Antibody mutations against a SpoIIAA-like protein

An isoleucine near the start of a helix sits at the centre of this site on the target, a SpoIIAA-like protein from Cytophagales. The binder is an antibody Fv, and both its chains reach that residue. Every structure and every effect on binding described here is computed, not measured.

Target sequence: MKKEFKRPNGKEIYVTITFEKANDLVYVDWNGFLTVDQVKAGSEELLKIIKEVKCNKVLVDNRKVSGPWQAANEWYQTDWNPRAAKEGLSDMAVIMSDNIFTQLSLQGFTKATKGAYTVAIFNSEPDARKWLKEQVAVAK

Starting antibody: VH: QVQLQQSGAELVKPGASVKLSCKASGYDIEDLNIQWVKQRPGQGLEWIGEILHQLRYTNYNQKFKGKATLTVDTSSSTAYMQLSSLTSEDSAVYYCANRDDFITYWGQGTTLTVSS VL: DVVMTQTPLSLPVSLGDQASISCRSSQSLVDGDGINYLHWYLQKPGQSPKLLIYKASNRASGVPDRFSGSGSGTDFTLKISRVEAEDLGVYFCSQLFQLPITFGGGTKLEIK

Residues are numbered sequentially along each chain. At the start, CDR-L3 lies along target Asp98 to Ile100, CDR-L1 meets target Phe33, Ser66 and Phe101, and the heavy-chain loops cover the helix around target Gln107 and the strand at target Ile121. Each variant is made from, and compared with, the incumbent, the best design so far.

1. What does heavy-chain Q54H/light-chain D33Y do? Predicted binding is greatly reduced. In the incumbent, heavy-chain Gln54 in CDR-H2 rests against target Gln107 and hydrogen-bonds to it, while light-chain Asp33 in CDR-L1 lies against target Phe33. The variant cannot be placed reliably on the target. The new rings may fit poorly, but neither mutation can be blamed alone.

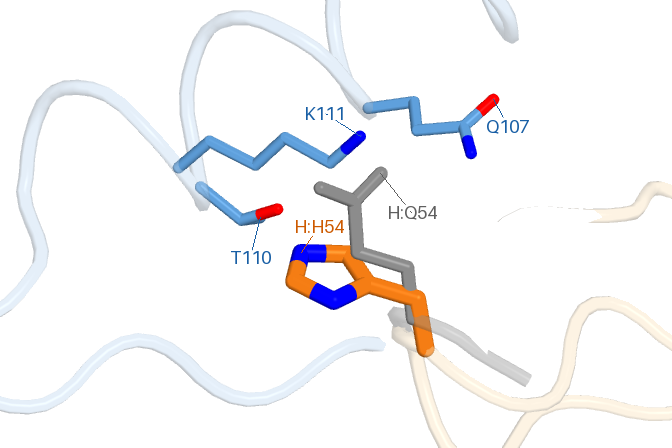
Heavy-chain Q54H near target Gln107, Thr110 and Lys111, with the old side chain gray, the new one orange and target residues blue. In every panel, a dashed line is a polar contact in that particular model; the description keeps to bonds found in a majority of the models.

2. How does heavy-chain L52I/D101T fare? It ranks higher and becomes the incumbent. In CDR-H3, Asp101 meets target Phe101, whereas Thr101 also reaches target Leu104. Trading a charge for a small side chain with a methyl group plausibly suits this hydrophobic patch. In CDR-H2, residue 52 merely shifts a faint contact from target Gln103 to Gln107. The effects are not separated, and both mutations carry forward.

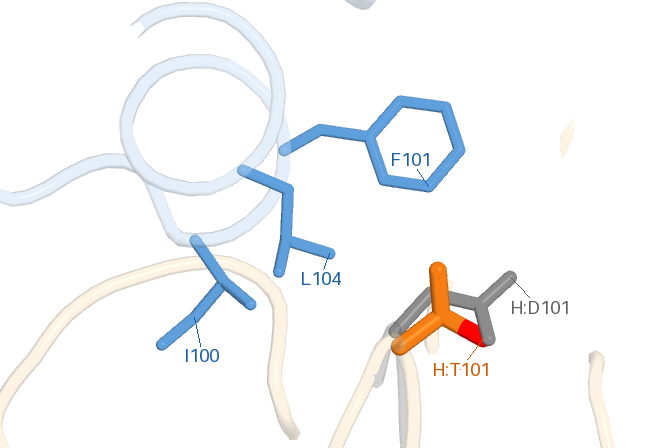
Heavy-chain D101T beside target Ile100, Phe101 and Leu104.

3. What follows from light-chain G32E/Q98K? The variant is expected to be a much weaker binder. Gly32 in CDR-L1 only grazes target Phe33, and Gln98 in CDR-L3 now just brushes target Asp98, Asn99 and Ile100. Such faint contacts do not explain the drop, and no dependable model shows where the new charges go.

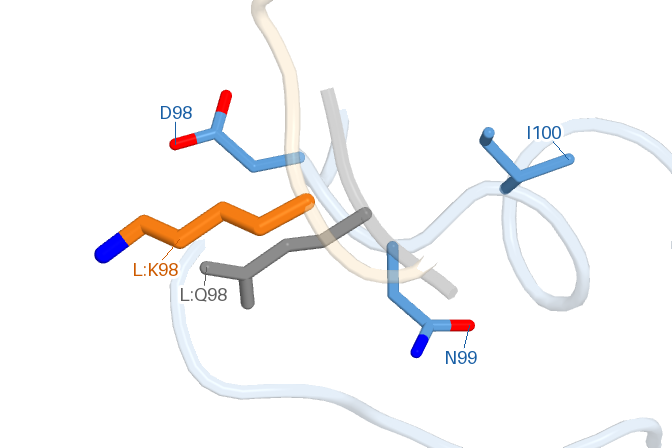
Light-chain Q98K beside target Asp98, Asn99 and Ile100.

4. Where does light-chain Y37F/F97W rank? It comes out about level and is not kept. In CDR-L1, Phe37 meets target Phe101 as the tyrosine does. In CDR-L3, Trp97 retains the backbone hydrogen bonds to target Asn99 and Ile100 and adds packing against target Ser66, Gly67, Asn99 and Phe101. Heavy-chain Glu50 gains a hydrogen bond to target Gln103. Losses may offset these gains: light-chain Asp31 releases target Ser66, and light-chain Asp33 no longer rests on target Phe33.

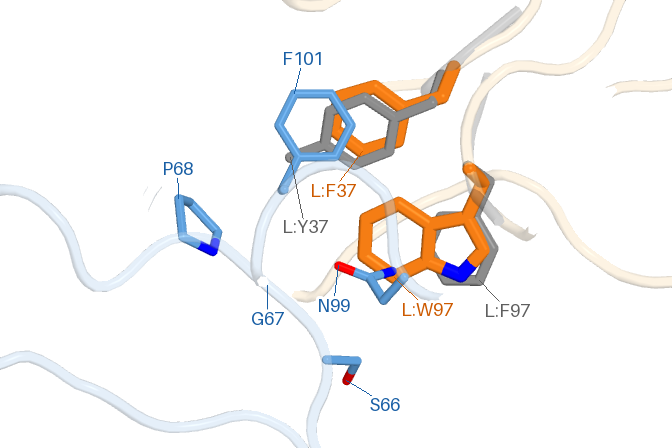
Light-chain Y37F/F97W with target Ser66, Gly67, Pro68, Asn99 and Phe101.

5. What about heavy-chain D100L/light-chain L99I? Predicted binding is essentially unchanged, so the incumbent stays. Residue 100 of CDR-H3 only skims target Ile100 and Leu104 in either form. In CDR-L3, Ile99 keeps the backbone hydrogen bond with target Asp98, but its packing moves from target Ile100 to Asp98. Heavy-chain Gln54 gains a hydrogen bond to target Thr110, with no net benefit.

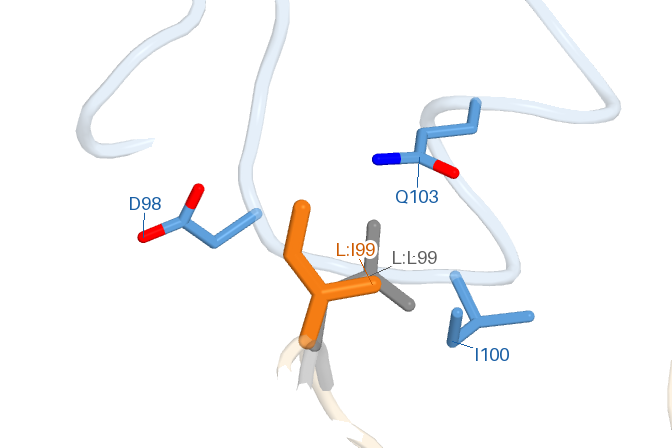
Light-chain L99I with target Asp98, Ile100 and Gln103.

6. How does light-chain L99P compare? It ranks far lower. Leu99 lies against target Ile100 and forms a backbone hydrogen bond with target Asp98. Proline lacks an amide hydrogen and restricts the backbone, so it probably disrupts this pairing, although the variant yields no trustworthy complex to inspect.

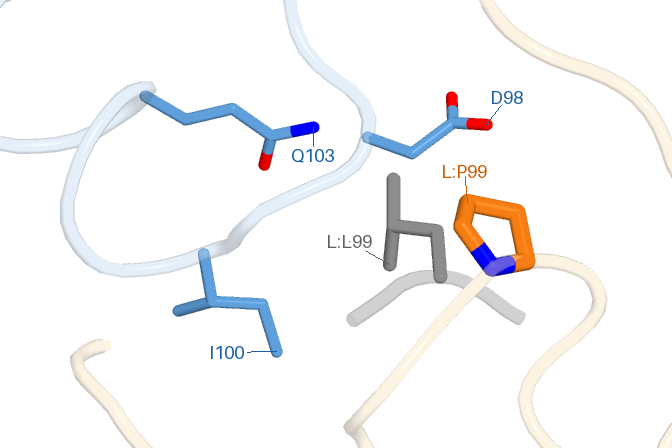
Light-chain L99P with target Asp98, Ile100 and Gln103.

7. What is the effect of heavy-chain L55K? It is expected to hurt badly. Leu55 in CDR-H2 nestles among target Gln107, Thr110 and Ile121. With lysine, the antibody's placement becomes uncertain. A likely reason is the cost of partly burying a charge where a branched hydrocarbon fits.

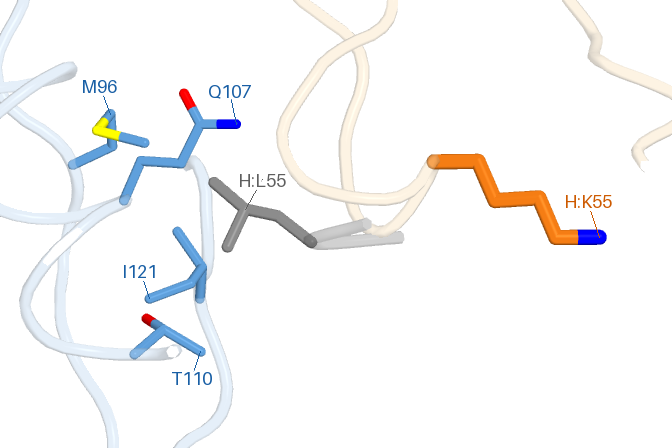
Heavy-chain L55K laid onto the incumbent's pose, with target Met96, Gln107, Thr110 and Ile121.

8. What happens with heavy-chain Q54N/Y57R? The variant is predicted to bind far more weakly. In the incumbent's CDR-H2, Gln54 hydrogen-bonds to target Gln107 and leans on target Lys111, while Tyr57 covers target Met96, Ile121 and Asn123, hydrogen-bonding to the last. No convincing complex emerges for the variant. Asparagine may be too short, arginine may replace the ring poorly, or both.

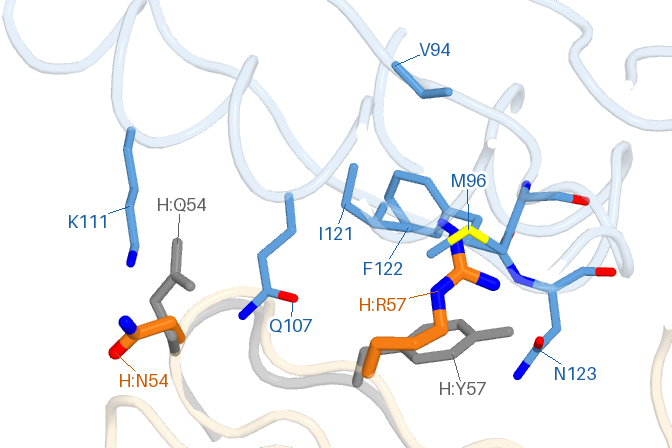
Heavy-chain Q54N/Y57R laid onto the incumbent's pose, with target Met96, Gln107, Lys111, Ile121 and Asn123.

9. How does light-chain D31S fare? It ranks about the same and is set aside. In CDR-L1, Asp31 touches target Phe33 and hydrogen-bonds to target Ser66, whereas Ser31 meets target Phe101. Heavy-chain contacts shift too, growing at target Gln103 and Gln107 and receding at target Ile121 and Phe101. The aspartate seems replaceable, perhaps because these changes balance.

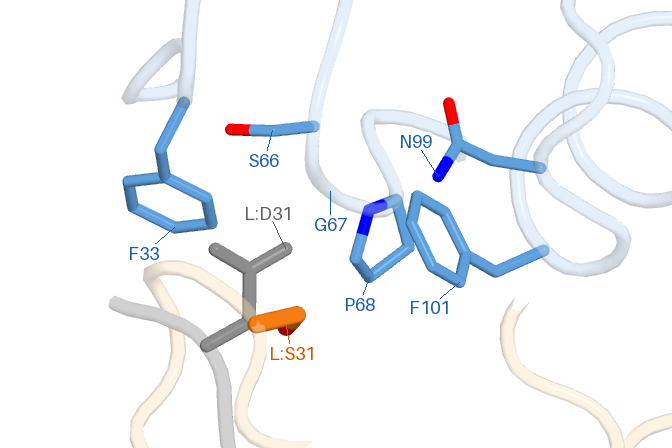
Light-chain D31S among target Phe33, Ser66, Pro68 and Phe101.

10. What does heavy-chain N33T do? Predicted binding holds roughly steady, and the incumbent remains. In CDR-H1, threonine hydrogen-bonds to target Gln107 as asparagine does, suggesting that either small polar side chain serves. That target glutamine gains packing from heavy-chain Ile52 but loses its hydrogen bond with heavy-chain Gln54.

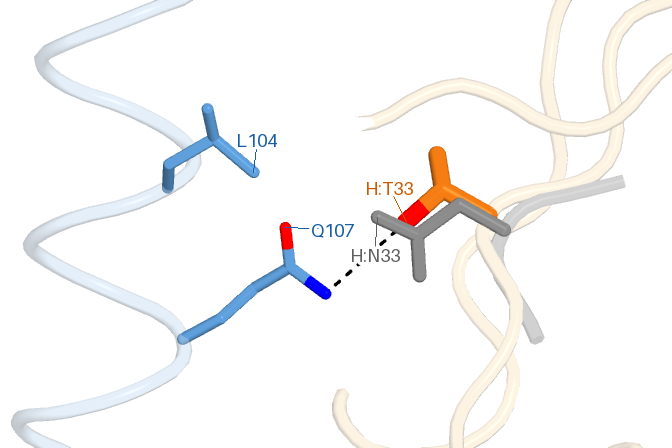
Heavy-chain N33T beside target Leu104 and Gln107.

11. Where does light-chain Y37W rank? It falls far below the incumbent. Tyr37 sits against target Phe101, and the tryptophan variant has no reliable bound arrangement. Since phenylalanine preserves this contact in variant 4, the bulk of the double ring is a likelier problem than the missing hydroxyl.

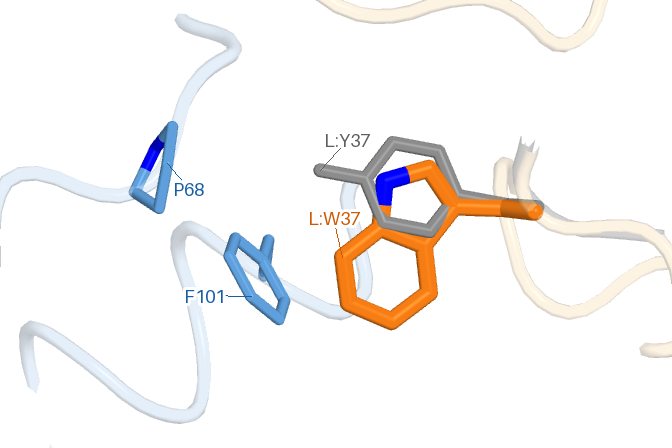
Light-chain Y37W laid onto the incumbent's pose, with target Pro68 and Phe101.

12. What comes of light-chain D33W? It is expected to give a weaker binder. Tryptophan keeps the aspartate's contact with target Phe33 and adds target Pro68. However, light-chain Asp31 loses its contacts with target Phe33 and Ser66, and the backbone of heavy-chain Thr58 loses its hydrogen bond to target Asn123. The large ring may gain surface by unsettling the wider fit.

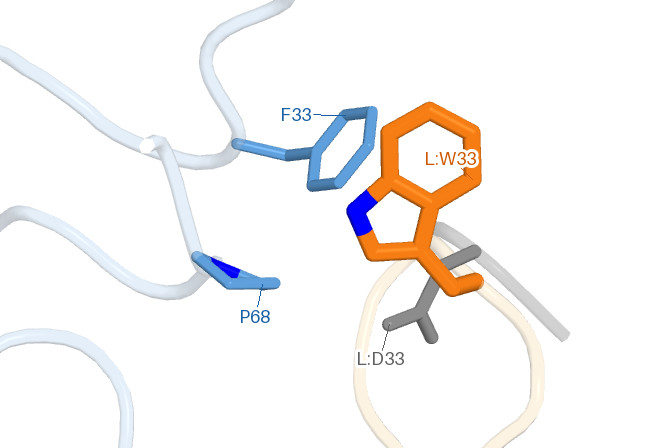
Light-chain D33W beside target Phe33 and Pro68.

13. How does heavy-chain I52V/light-chain D33N compare? Predicted binding is sharply reduced. Heavy-chain Val52, like isoleucine, hardly reaches target Gln107. Light-chain Asn33 only grazes target Phe33 and Pro68, loosening the aspartate's packing, and light-chain Asp31 loses its bond to target Ser66. The missing charge may matter, but these modest shifts neither fully explain the drop nor single out one mutation.

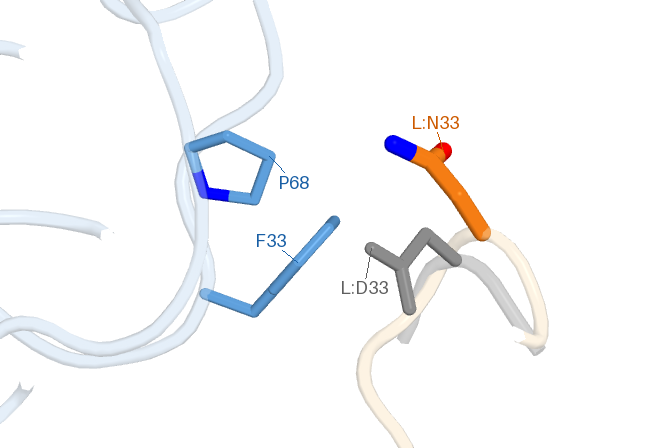
Light-chain D33N beside target Phe33 and Pro68.

14. What is the effect of light-chain G32E/D33Y? The pair is expected to hurt. Glu32 presses against target Phe33, which glycine only brushes, and Tyr33 extends the aspartate's contact to target Pro68. Light-chain Asp31 again releases target Ser66. Variants 4 and 9 lose that bond without penalty, so its loss may be a sign of a shifted loop rather than the cause of the decline.

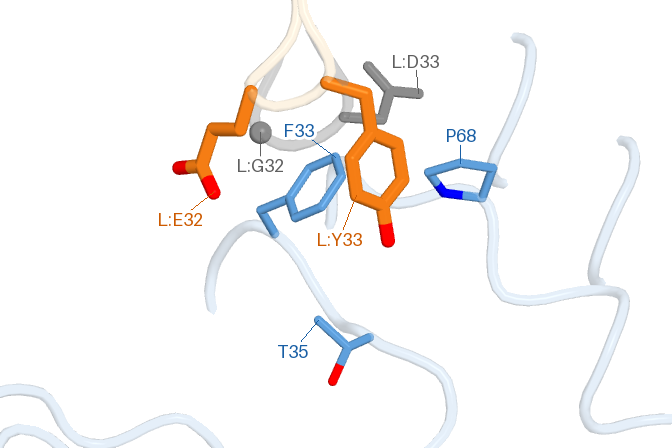
Light-chain G32E/D33Y with target Phe33, Thr35 and Pro68.

15. What happens with light-chain L99F? The variant is predicted to bind more weakly. Phenylalanine preserves leucine's backbone bond with target Asp98 and its contact with target Ile100, and adds packing against target Asp98 and Gln103. The contacts do not explain the loss, though a rigid ring may sit awkwardly between these polar residues.

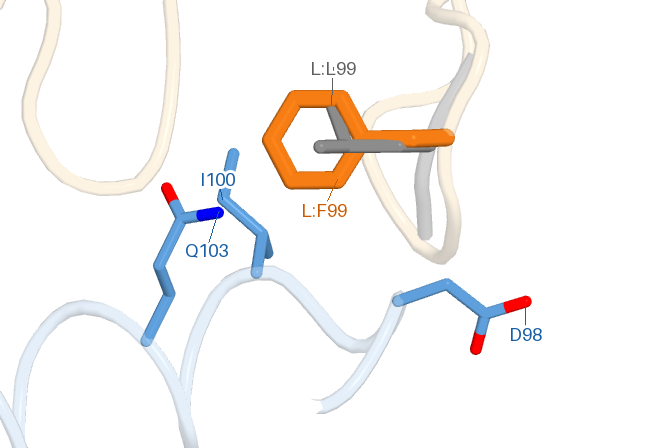
Light-chain L99F with target Asp98, Ile100 and Gln103.

16. What about light-chain L96Y/Q98P? It ranks much lower. In CDR-L3, Tyr96 settles against target Ile100, which leucine scarcely reaches, but Pro98 keeps no steady target contact. Between them, light-chain Phe97 loses its backbone hydrogen bonds to target Asn99 and Ile100. Either mutation could distort the loop, and new heavy-chain contacts with target Gln103 and Gln107 do not compensate.

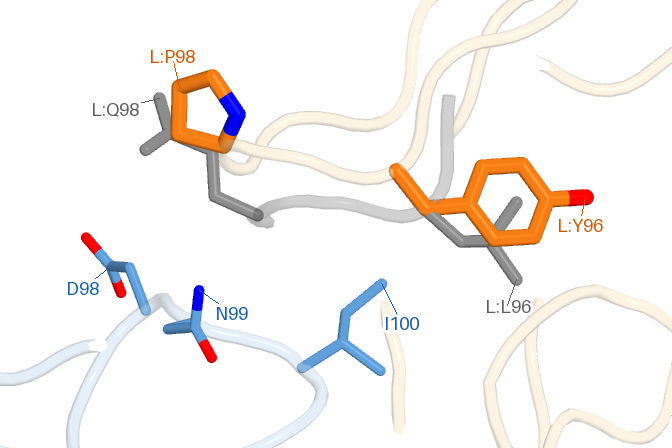
Light-chain L96Y/Q98P with target Asp98, Asn99 and Ile100.

17. How does light-chain L96M fare? Predicted binding is improved, and the variant becomes the incumbent. Methionine, like leucine, makes only glancing contact with target Ile100, so the contacts leave the gain unexplained. Its flexible, unbranched side chain may let CDR-L3 settle more comfortably.

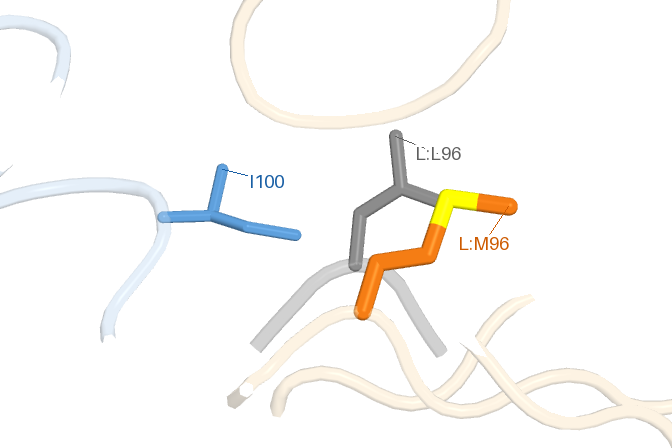
Light-chain L96M beside target Ile100.

The best design overall combines heavy-chain L52I/D101T with light-chain L96M. It ranks far higher than the starting antibody, and its interface is predicted with moderate confidence.

Final antibody: VH: QVQLQQSGAELVKPGASVKLSCKASGYDIEDLNIQWVKQRPGQGLEWIGEIIHQLRYTNYNQKFKGKATLTVDTSSSTAYMQLSSLTSEDSAVYYCANRDTFITYWGQGTTLTVSS VL: DVVMTQTPLSLPVSLGDQASISCRSSQSLVDGDGINYLHWYLQKPGQSPKLLIYKASNRASGVPDRFSGSGSGTDFTLKISRVEAEDLGVYFCSQMFQLPITFGGGTKLEIK

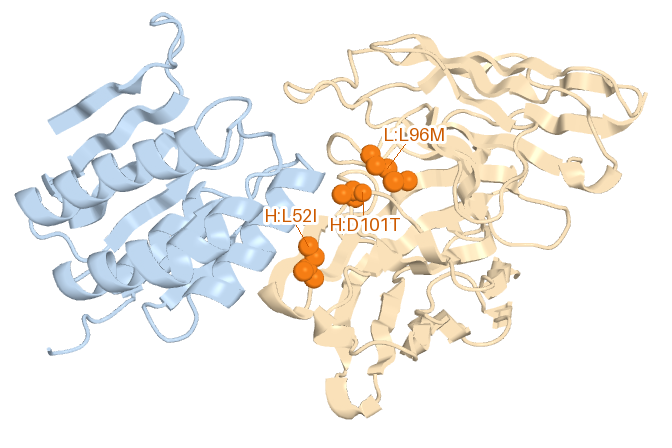
The whole final complex, with the target pale blue, the antibody pale orange and side chains that differ from the start as orange spheres.

What does this target want from a binder? The predictions favor a CDR-L3 whose backbone, at light-chain residues 97 and 99, pairs with target Asp98 to Ile100. Light-chain Leu99 and Ile101 and heavy-chain Arg99 surround target Ile100. Leucine, or perhaps isoleucine, suits light-chain position 99, and methionine suits light-chain position 96. Against target Phe101 and Leu104, the favored combination is a single aromatic ring at light-chain position 37 and threonine at heavy-chain position 101, the latter introduced together with heavy-chain Ile52.

Further along, the predictions favor hydrogen-bonding side chains at heavy-chain positions 33 and 54 facing target Gln107, with hydrophobic heavy-chain Leu55 and aromatic Tyr57 over target Ile121. The final model also has a salt bridge between heavy-chain Asp31 and target Lys111. Beside target Phe33, keeping light-chain Gly32 and Asp33 ranks above every variant that alters them.

The predictions disfavor proline in the paired stretch of CDR-L3, lysine at heavy-chain position 55, and added aromatic bulk at light-chain positions 33, 37 and 99, even where it touches more of the target.